# Shaping a minibinder against a DUF306 domain-containing protein

The target is a DUF306 domain-containing protein from Enterobacterales.

Target sequence: MKKSLFVLAAAMTLGACSMNQNTAVKQTDLQHHRFELLSVDGQTVPAAQGRIPDIEFGSNMHVSGKMCNNFMGQGQLQNNVLTVKGLASTMMMCPDENLNKWDHVISDVLNNGAALTLQENKLTLKQGKHQLIYRLKDRM

Starting binder sequence: DDRAPFYNEDGEFLFDDEEYEQAKEKIESFDGIDLEDDIAYSRRDGNTAYFYDADDKPLLRVILN

A model of the two together, with the target as the first chain:
């Protein structure tokens, strides 16, 4: 009589609380928005540059942005994973070596596929060991 | 349709027809770069193409699908 009392009920209540899909990132959450870079792998982006690295999403999930260099490509969002295959970018060198390094990071992250989360106007891209955090700036 | 940027320094054409059209379209998406005037040649590392000006300055990196 006591074998079913406490184990199944606890498990079911936890499962039920997590059924809300409001945390899923939708294309409409991204399209026509620009996000400014806050950090890469825990390293804070300096605000004093005047041109803050960013990522923006257009119609049909076209992705564009910059670190040191401008980048662009066609995005696909499936199961909270953003992929941009065939990314193209300019190839200038910046005095800030972090910007040069981050050109490679964003290229790898988008080409391999980035898991997205969007909370309180912060967009996080995760792929492998890399984590990029952006803040929503304005609707474009 | 100028194909000169799609040859390497040794005069080899580096792209098949689909790759050429893909790269050309991507290059033309950058407003600050003129394919015929700014790009002199290319080099290739697998599916990644690099485009250079006449002074050997790298201008673009394009990943091909």
């Amino acid at each position: 009589m006591k074998k079913s009392l406490f184990v199944l009920a606890a498990a079911m209540t936890l499962g039920a609380c997590s059924m809300n899909q409001n945390t899923a990132v939708k294309q409409t959450d991204l399209q026509h928005h620009r996000f400014e870079l806050l950090s890469v792998d825990g390293q804070t982006v300096p605000a004093a540059q005047g041109r803050i690295p960013d990522i923006e999403f257009g119609s049909n999930m076209h992705v564009s942005g910059k670190m040191c260099n401008n980048f662009m490509g066609q995005g696909q969002l499936q199961n909270n994973v953003l992929t941009v295959k065939g990314l193209a970018s300019t190839m200038m060198m910046c005095p800030d070596e972090n910007l040069n390094k981050w050109d490679h990071v964003i290229s790898d992250v988008l080409n391999n596929g980035a898991a997205l989360t969007l909370q309180e106007n912060k967009l996080t891209l995760k792929q492998g060991k890399h984590q990029l955090i952006y803040r929503l700036k304005d609707r474009m | 349709d100028d194909r000169a940027p799609f040859y390497n320094e040794d005069g080899e054409f580096l792209f098949d027809d689909e790759e050429y059209e893909q790269a050309k379209e991507k290059i033309e998406s950058f407003d600050g770069i003129d394919l015929e005037d700014d790009i002199a040649y290319s080099r290739r590392d697998g599916n990644t193409a690099y485009f250079y000006d006449a002074d050997d300055k790298p201008l673009l990196r394009v990943i091909l699908n």

Every structure and every shift in binding described here comes from computation, not experiment.

## 1. What do P58F and R61T do together?

The binder's P58, in a loop, and R61, on strand 3, both touch target M91. R61 also pairs backbone to backbone with target S89 and hydrogen-bonds to S107.

The variant is a far poorer predicted binder. It cannot be placed reliably on the target, and neither substitution can be singled out. The starting sequence remains the working design.

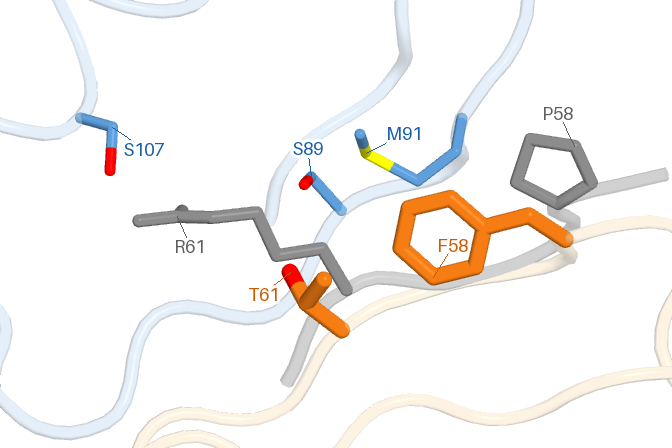
P58F and R61T near target S89, M91 and S107, with old side chains gray, new ones orange and target residues blue. Here and below, any dashes link polar atoms that lie close in one sampled model; only those that persist from model to model count as bonds in the text.

## 2. How do I63W and N65Q fare?

On strand 3, the binder's I63 touches target G86 and pairs with the backbone of L87. Its loop neighbor N65 rests against target K85 and hydrogen-bonds to the G86 backbone.

The pair is a predicted gain and enters the working design. W63 keeps the backbone bond and spreads over target L87, A88, S107 and N111. Q65 retains only the K85 contact, and binder R61 loses its bond to S107. The broad indole ring plausibly outweighs those losses, though this round does not separate the substitutions.

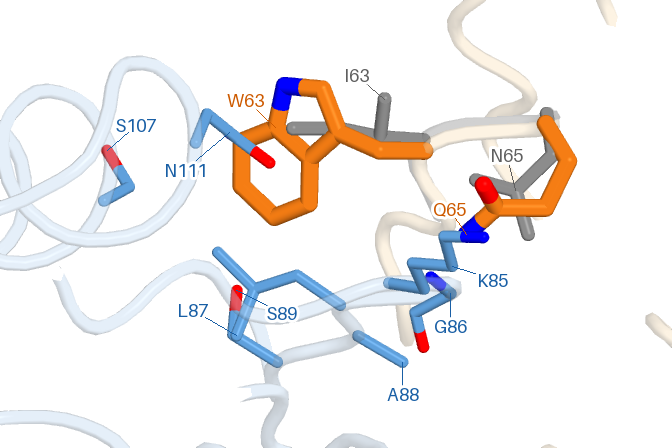
I63W and N65Q with target K85, G86, L87, S107 and N111.

## 3. What happens with R61M?

The binder's R61 now pairs with target S89 and leans on M91. Methionine is similarly flexible, but uncharged.

R61M is predicted to be very harmful and is dropped. Both contacts survive, and binder W63 even adds one with target S89, so the contacts do not explain the loss. Arginine's charge or polar tip may matter.

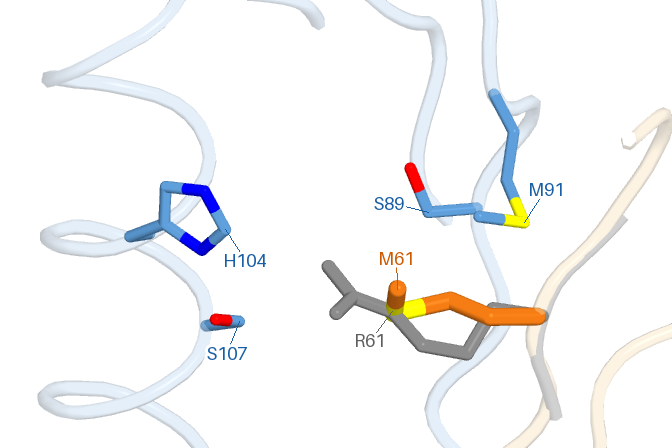
R61M beside target S89, M91, H104 and S107.

## 4. What does L59F change?

The binder's L59, on strand 3, meets target M91 through a backbone hydrogen bond.

With phenylalanine here, the design is predicted to bind much more weakly, so leucine stays. The bond persists, while binder K26 loses touch with target A88. A rigid ring may fit poorly within the binder and disturb its seating.

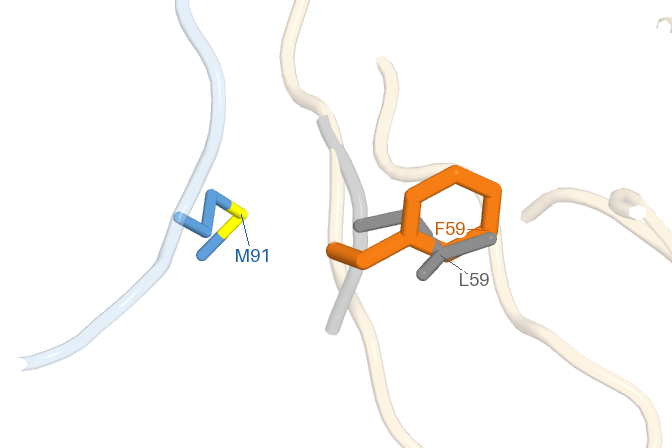
L59F next to target M91.

## 5. What comes of pairing F30L with W63T?

From a binder loop, F30 covers target N70, M72, A88, S89 and T90, while W63 lies against target L87, A88, S107 and N111.

Replacing both rings brings a large predicted loss, and neither change is kept. L30 misses N70 and T90, while T63 has only the L87 backbone bond and a contact with G86. Binder L60 also leaves target T90. The smaller side chains probably cover too little surface.

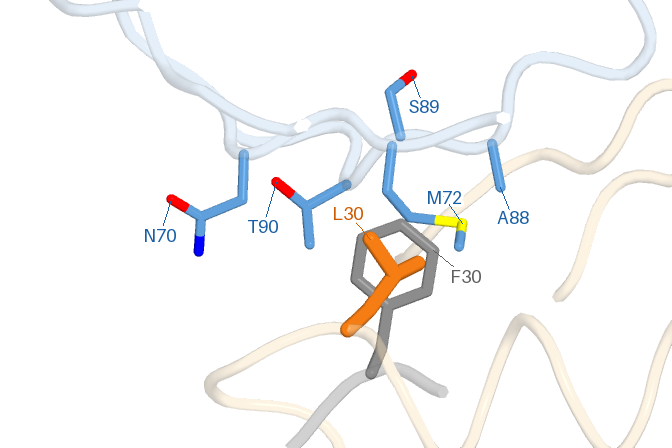
F30L against target N70, M72, A88, S89 and T90.

## 6. How does R61L compare?

A branched hydrocarbon replaces the binder arginine that pairs with target S89 and touches M91.

The result is a far poorer predicted binder, and R61 stays. No dependable bound arrangement emerges. Taken with R61M, this suggests that hydrophobicity alone is not enough here.

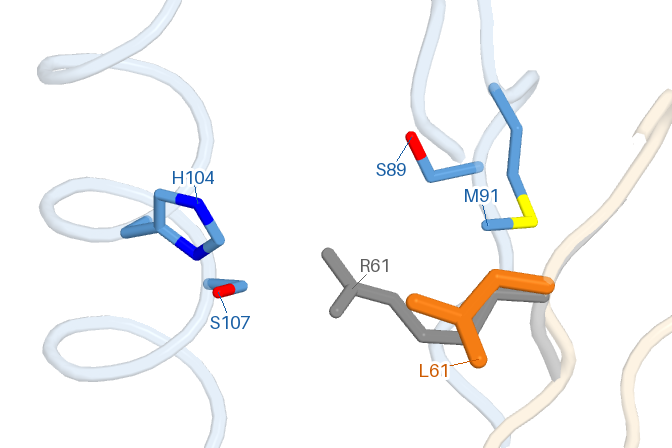
R61L near target S89, M91, H104 and S107.

## 7. What is the effect of K26Q with W63V?

On helix 1, the binder's K26 hydrogen-bonds to the target's G86 backbone and touches G86 and A88. Binder W63 spans target L87, A88, S107 and N111.

The combination is predicted to be harmful and is set aside. Q26 touches G86 without the hydrogen bond. V63 keeps the L87 backbone pairing but otherwise reaches only N111. Binder R61 regains its bond to target S107, apparently too little to compensate. Either substitution could be responsible.

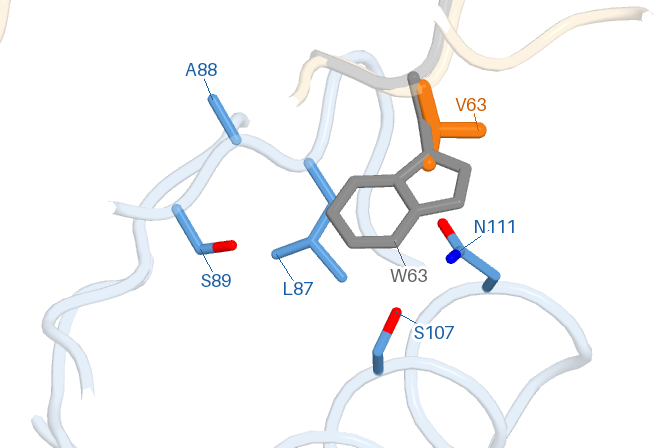
W63V with target L87, A88, S107 and N111.

## 8. Where does R61Y lead?

Tyrosine offers a ring and a hydroxyl where the binder's R61 meets target S89 and M91.

This variant is predicted to bind more weakly and is not adopted. Y61 holds the old contacts and also lies against S89, but binder W63 loses target A88 and S107, and binder L60 loses T90. The ring may displace its neighbors, while its polar tip could explain why it costs less than methionine or leucine.

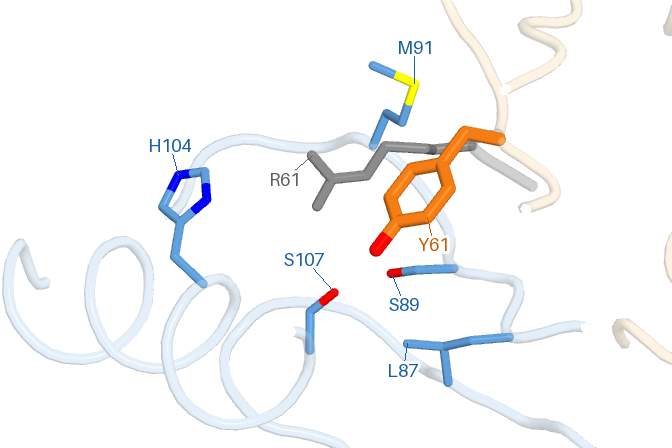
R61Y among target L87, S89, M91, H104 and S107.

## 9. Does A23L make a difference?

The binder's A23 sits on helix 1 and has no lasting contact with the target.

A23L is predicted to be helpful and joins the working design. Leucine makes no lasting contact either, and two contacts disappear: binder K26 against target G86, and binder W63 against target A88. The interface does not account for the gain. Leucine might improve the binder's internal packing.

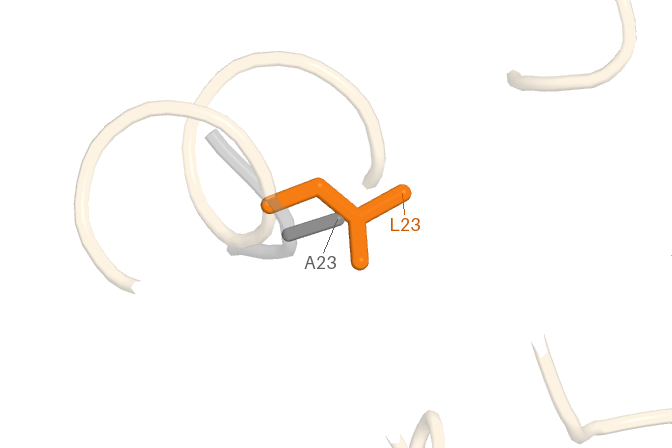
A23L, with no target residue near enough to draw.

## 10. What does W63I do on its own?

This restores the binder's original isoleucine where tryptophan now touches target L87, S107 and N111.

The reversal is a predicted loss, so W63 remains. I63 keeps the L87 backbone bond but rests only against N111. As a lone substitution, it supports the idea that tryptophan's reach contributes to the gain in round 2.

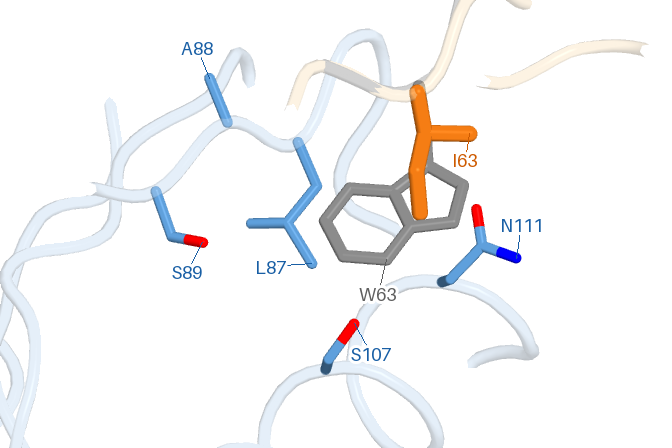
W63I beside target L87, S107 and N111.

## 11. What if E36R accompanies W63I?

E36R reverses a charge in a binder loop with no persistent target contact. W63I again replaces the ring lying on target L87, S107 and N111.

Together they give a poorer predicted binder, which is discarded. R36 does not engage the target, and I63 keeps only its backbone bond, although binder R61 bonds to target S107 again. The missing indole is the likeliest cause.

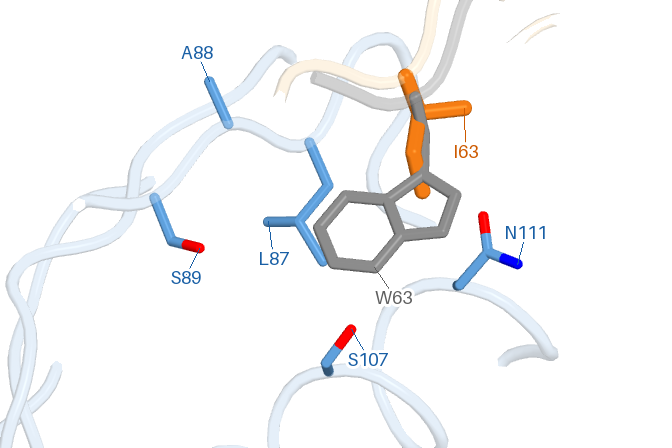
W63I near target L87, A88, S107 and N111.

## 12. How does W63T fare alone?

Small, polar threonine takes the place of the binder's W63 against target L87, S107 and N111.

The design is predicted to bind far more weakly, and tryptophan is retained. Only the L87 backbone bond is left. Threonine offers even less nonpolar surface than isoleucine, which may explain the steeper drop.

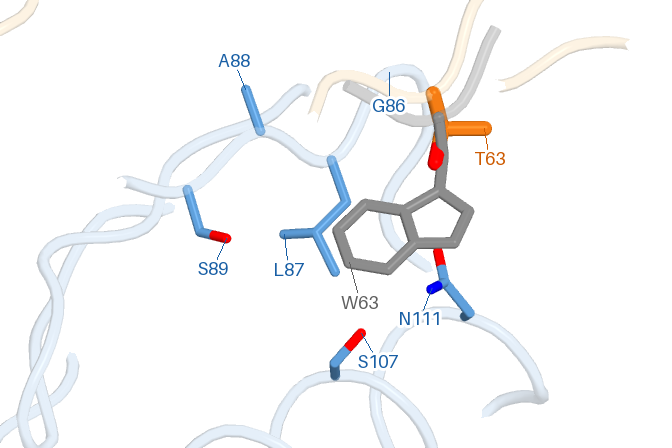
W63T with target G86, L87, S107 and N111.

## 13. What follows from K26F?

The binder's K26 hydrogen-bonds to the target's G86 backbone and lies along A88.

K26F brings a large predicted loss and goes no further. The ring touches G86 but gives up both the hydrogen bond and A88. Phenylalanine's side chain cannot donate a hydrogen bond to a backbone carbonyl, which is probably lysine's job here.

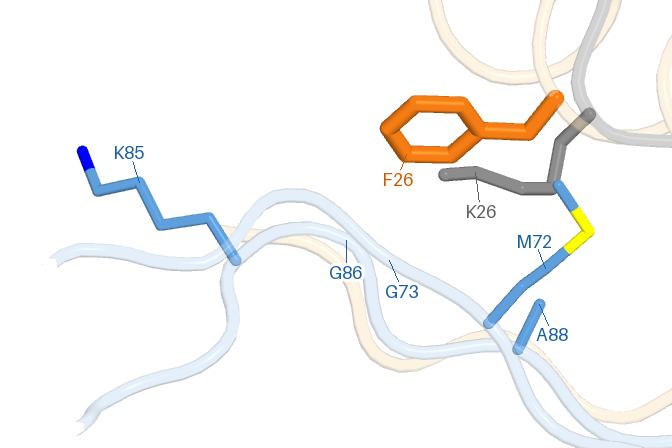
K26F near target M72, K85, G86 and A88.

## 14. How does the binder respond to L60N?

The binder's L60, on strand 3, touches target T90. Asparagine is similar in size but polar.

The substitution is predicted to be very harmful, so L60 stays. The variant has no trustworthy placement from which to read contacts. Leucine may supply nonpolar packing that steadies this strand.

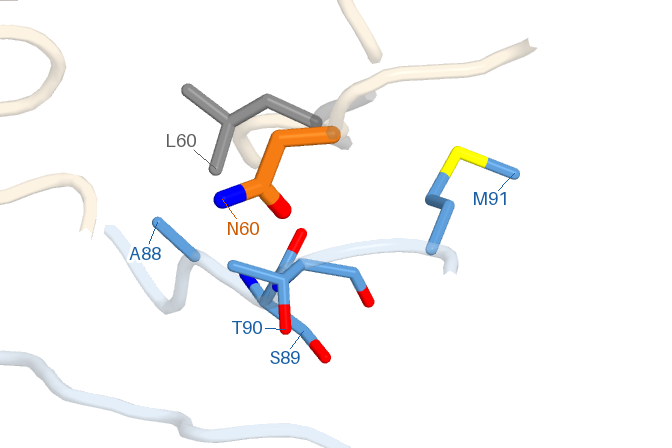
L60N, overlaid on the earlier design's pose, with target A88, S89, T90 and M91.

## 15. What do S29L and V62S bring?

The binder's S29, on helix 1, only grazes target M72. Its V62, on strand 3, sits against target A88.

This variant is predicted to bind more tightly and becomes the working design. L29 settles against M72, and S62 keeps the A88 contact. Leucine is a natural partner for methionine's nonpolar side chain, a plausible source of the gain, but neither substitution is tested alone.

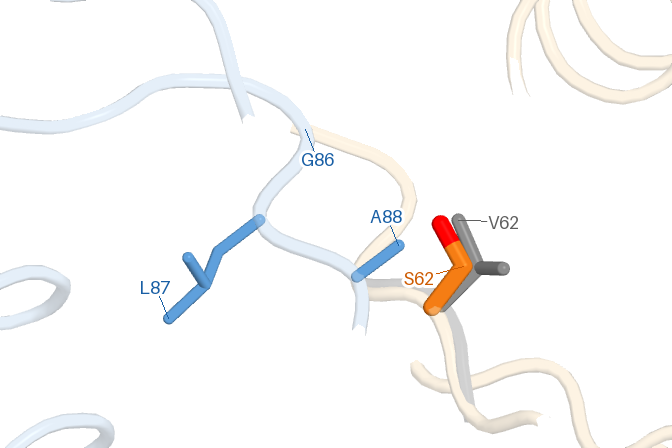
V62S beside target G86, L87 and A88.

## 16. How do F30L and S62T play out?

The binder's F30 still covers target N70, M72, A88, S89 and T90, and its S62 touches A88.

The pair makes a much poorer predicted binder and is rejected. T62 keeps A88 and adds a hydrogen bond to the target's L87 backbone, but L30 holds only M72. As in round 5, losing the ring probably hurts, though a second substitution again clouds the comparison.

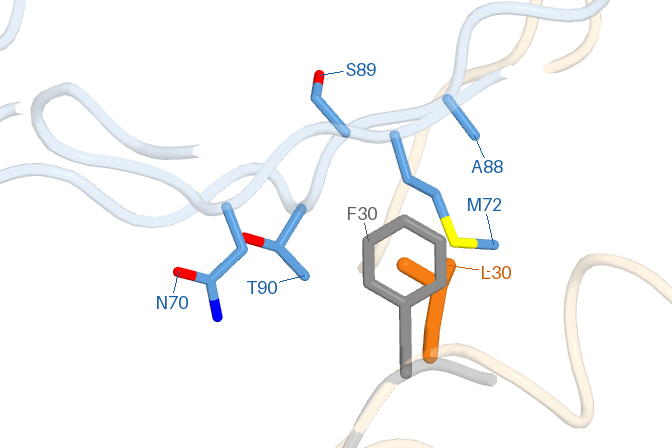
F30L with target N70, M72, A88, S89 and T90.

## 17. What about L59V with S62F?

Both lie on the binder's strand 3, where L59 pairs with the backbone of target M91 and S62 touches target A88.

Predicted binding is about the same, and the working design stands. Both contacts persist, while target A88 gains binder W63 and loses binder K26. These positions seem to allow some variety, unless opposing effects cancel.

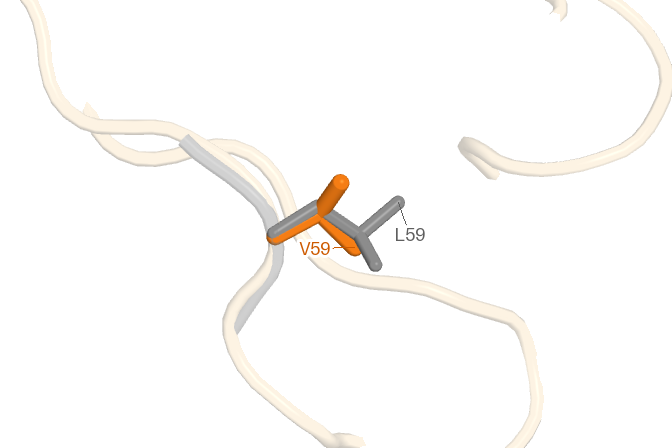
L59V, with no target residue within drawing distance.

## 18. What results from K26L plus R61Y?

The binder's K26 bonds to target G86 and touches A88. Its R61 pairs with target S89, touches M91 and, in the current working design, hydrogen-bonds to S107.

The predicted loss is large, and both substitutions are dropped. L26 touches target M72 and A88 but lacks the G86 bond. Y61 keeps arginine's contacts and leans on S89, while binder W63 loses S107. The drop exceeds that of R61Y in round 8, hinting that losing lysine's bond adds to the cost.

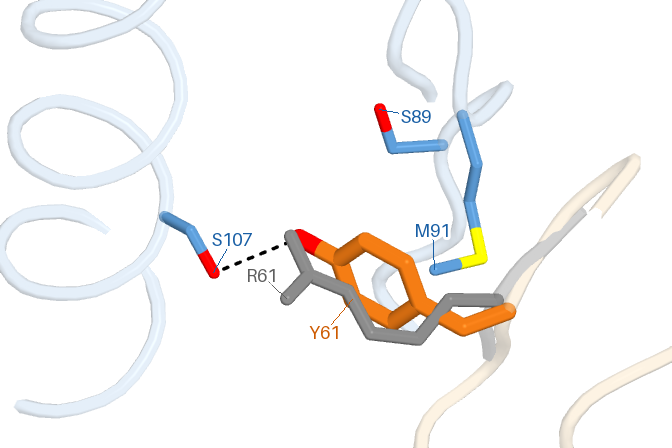
R61Y beside target S89, M91 and S107.

## 19. What does L59M do?

An unbranched side chain replaces the binder's L59, whose backbone pairs with target M91.

L59M is predicted to be harmless, but offers no clear gain and is not kept. The backbone bond is unchanged. Flexible methionine probably fits where the phenylalanine of round 4 does not.

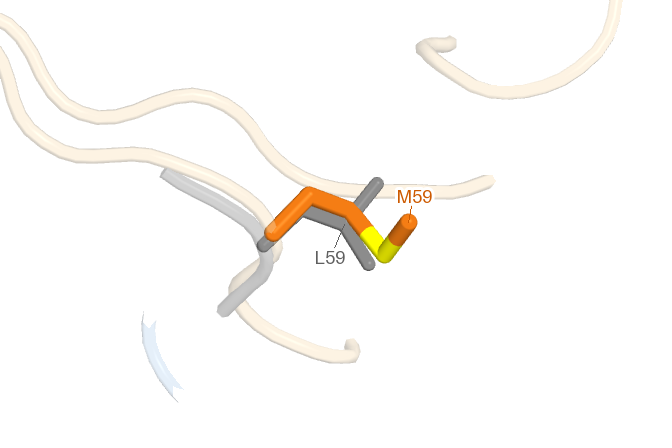
L59M, with no target residue close enough to show.

## What does this target want from a binder?

The best design carries A23L, S29L, V62S, I63W and N65Q. It is a far better predicted binder than the start, with a confidently modelled interface.

Final sequence: DDRAPFYNEDGEFLFDDEEYEQLKEKIELFDGIDLEDDIAYSRRDGNTAYFYDADDKPLLRSWLQ

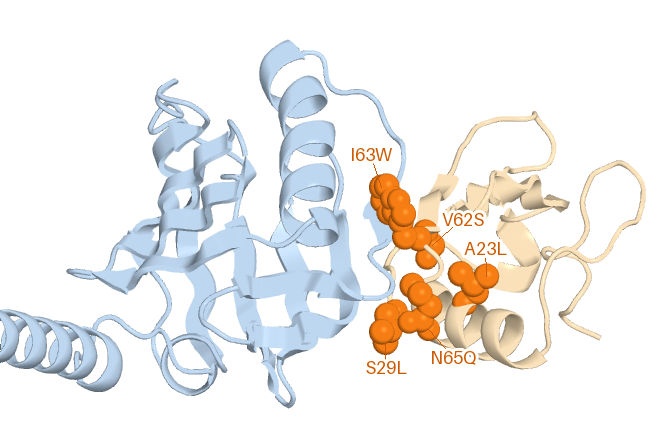
The whole final complex, with the target pale blue, the binder pale orange and side chains that differ from the start as orange spheres.

The predictions favor a binder strand whose positions 59, 61 and 63 pair with the backbones of target M91, S89 and L87. Around it they favor broad aromatic side chains: tryptophan at 63 against target L87, S107 and N111, and probably phenylalanine at 30 across the patch around target M72 and A88. They also prefer two long, positively charged residues, K26 reaching target G86 and R61 lying by target M91 and S107.

In supporting roles, the predictions favor leucine at binder positions 23 and 60, and L29 against target M72 in combination with S62. Position 59 appears to accept several nonaromatic, nonpolar side chains.

They argue against shrinking the binder's rings at 30 and 63, replacing K26 or R61, and placing phenylalanine at 59 or asparagine at 60. Backbone pairing survives in many of the poorer predicted binders, so the side chains around it deserve just as much attention.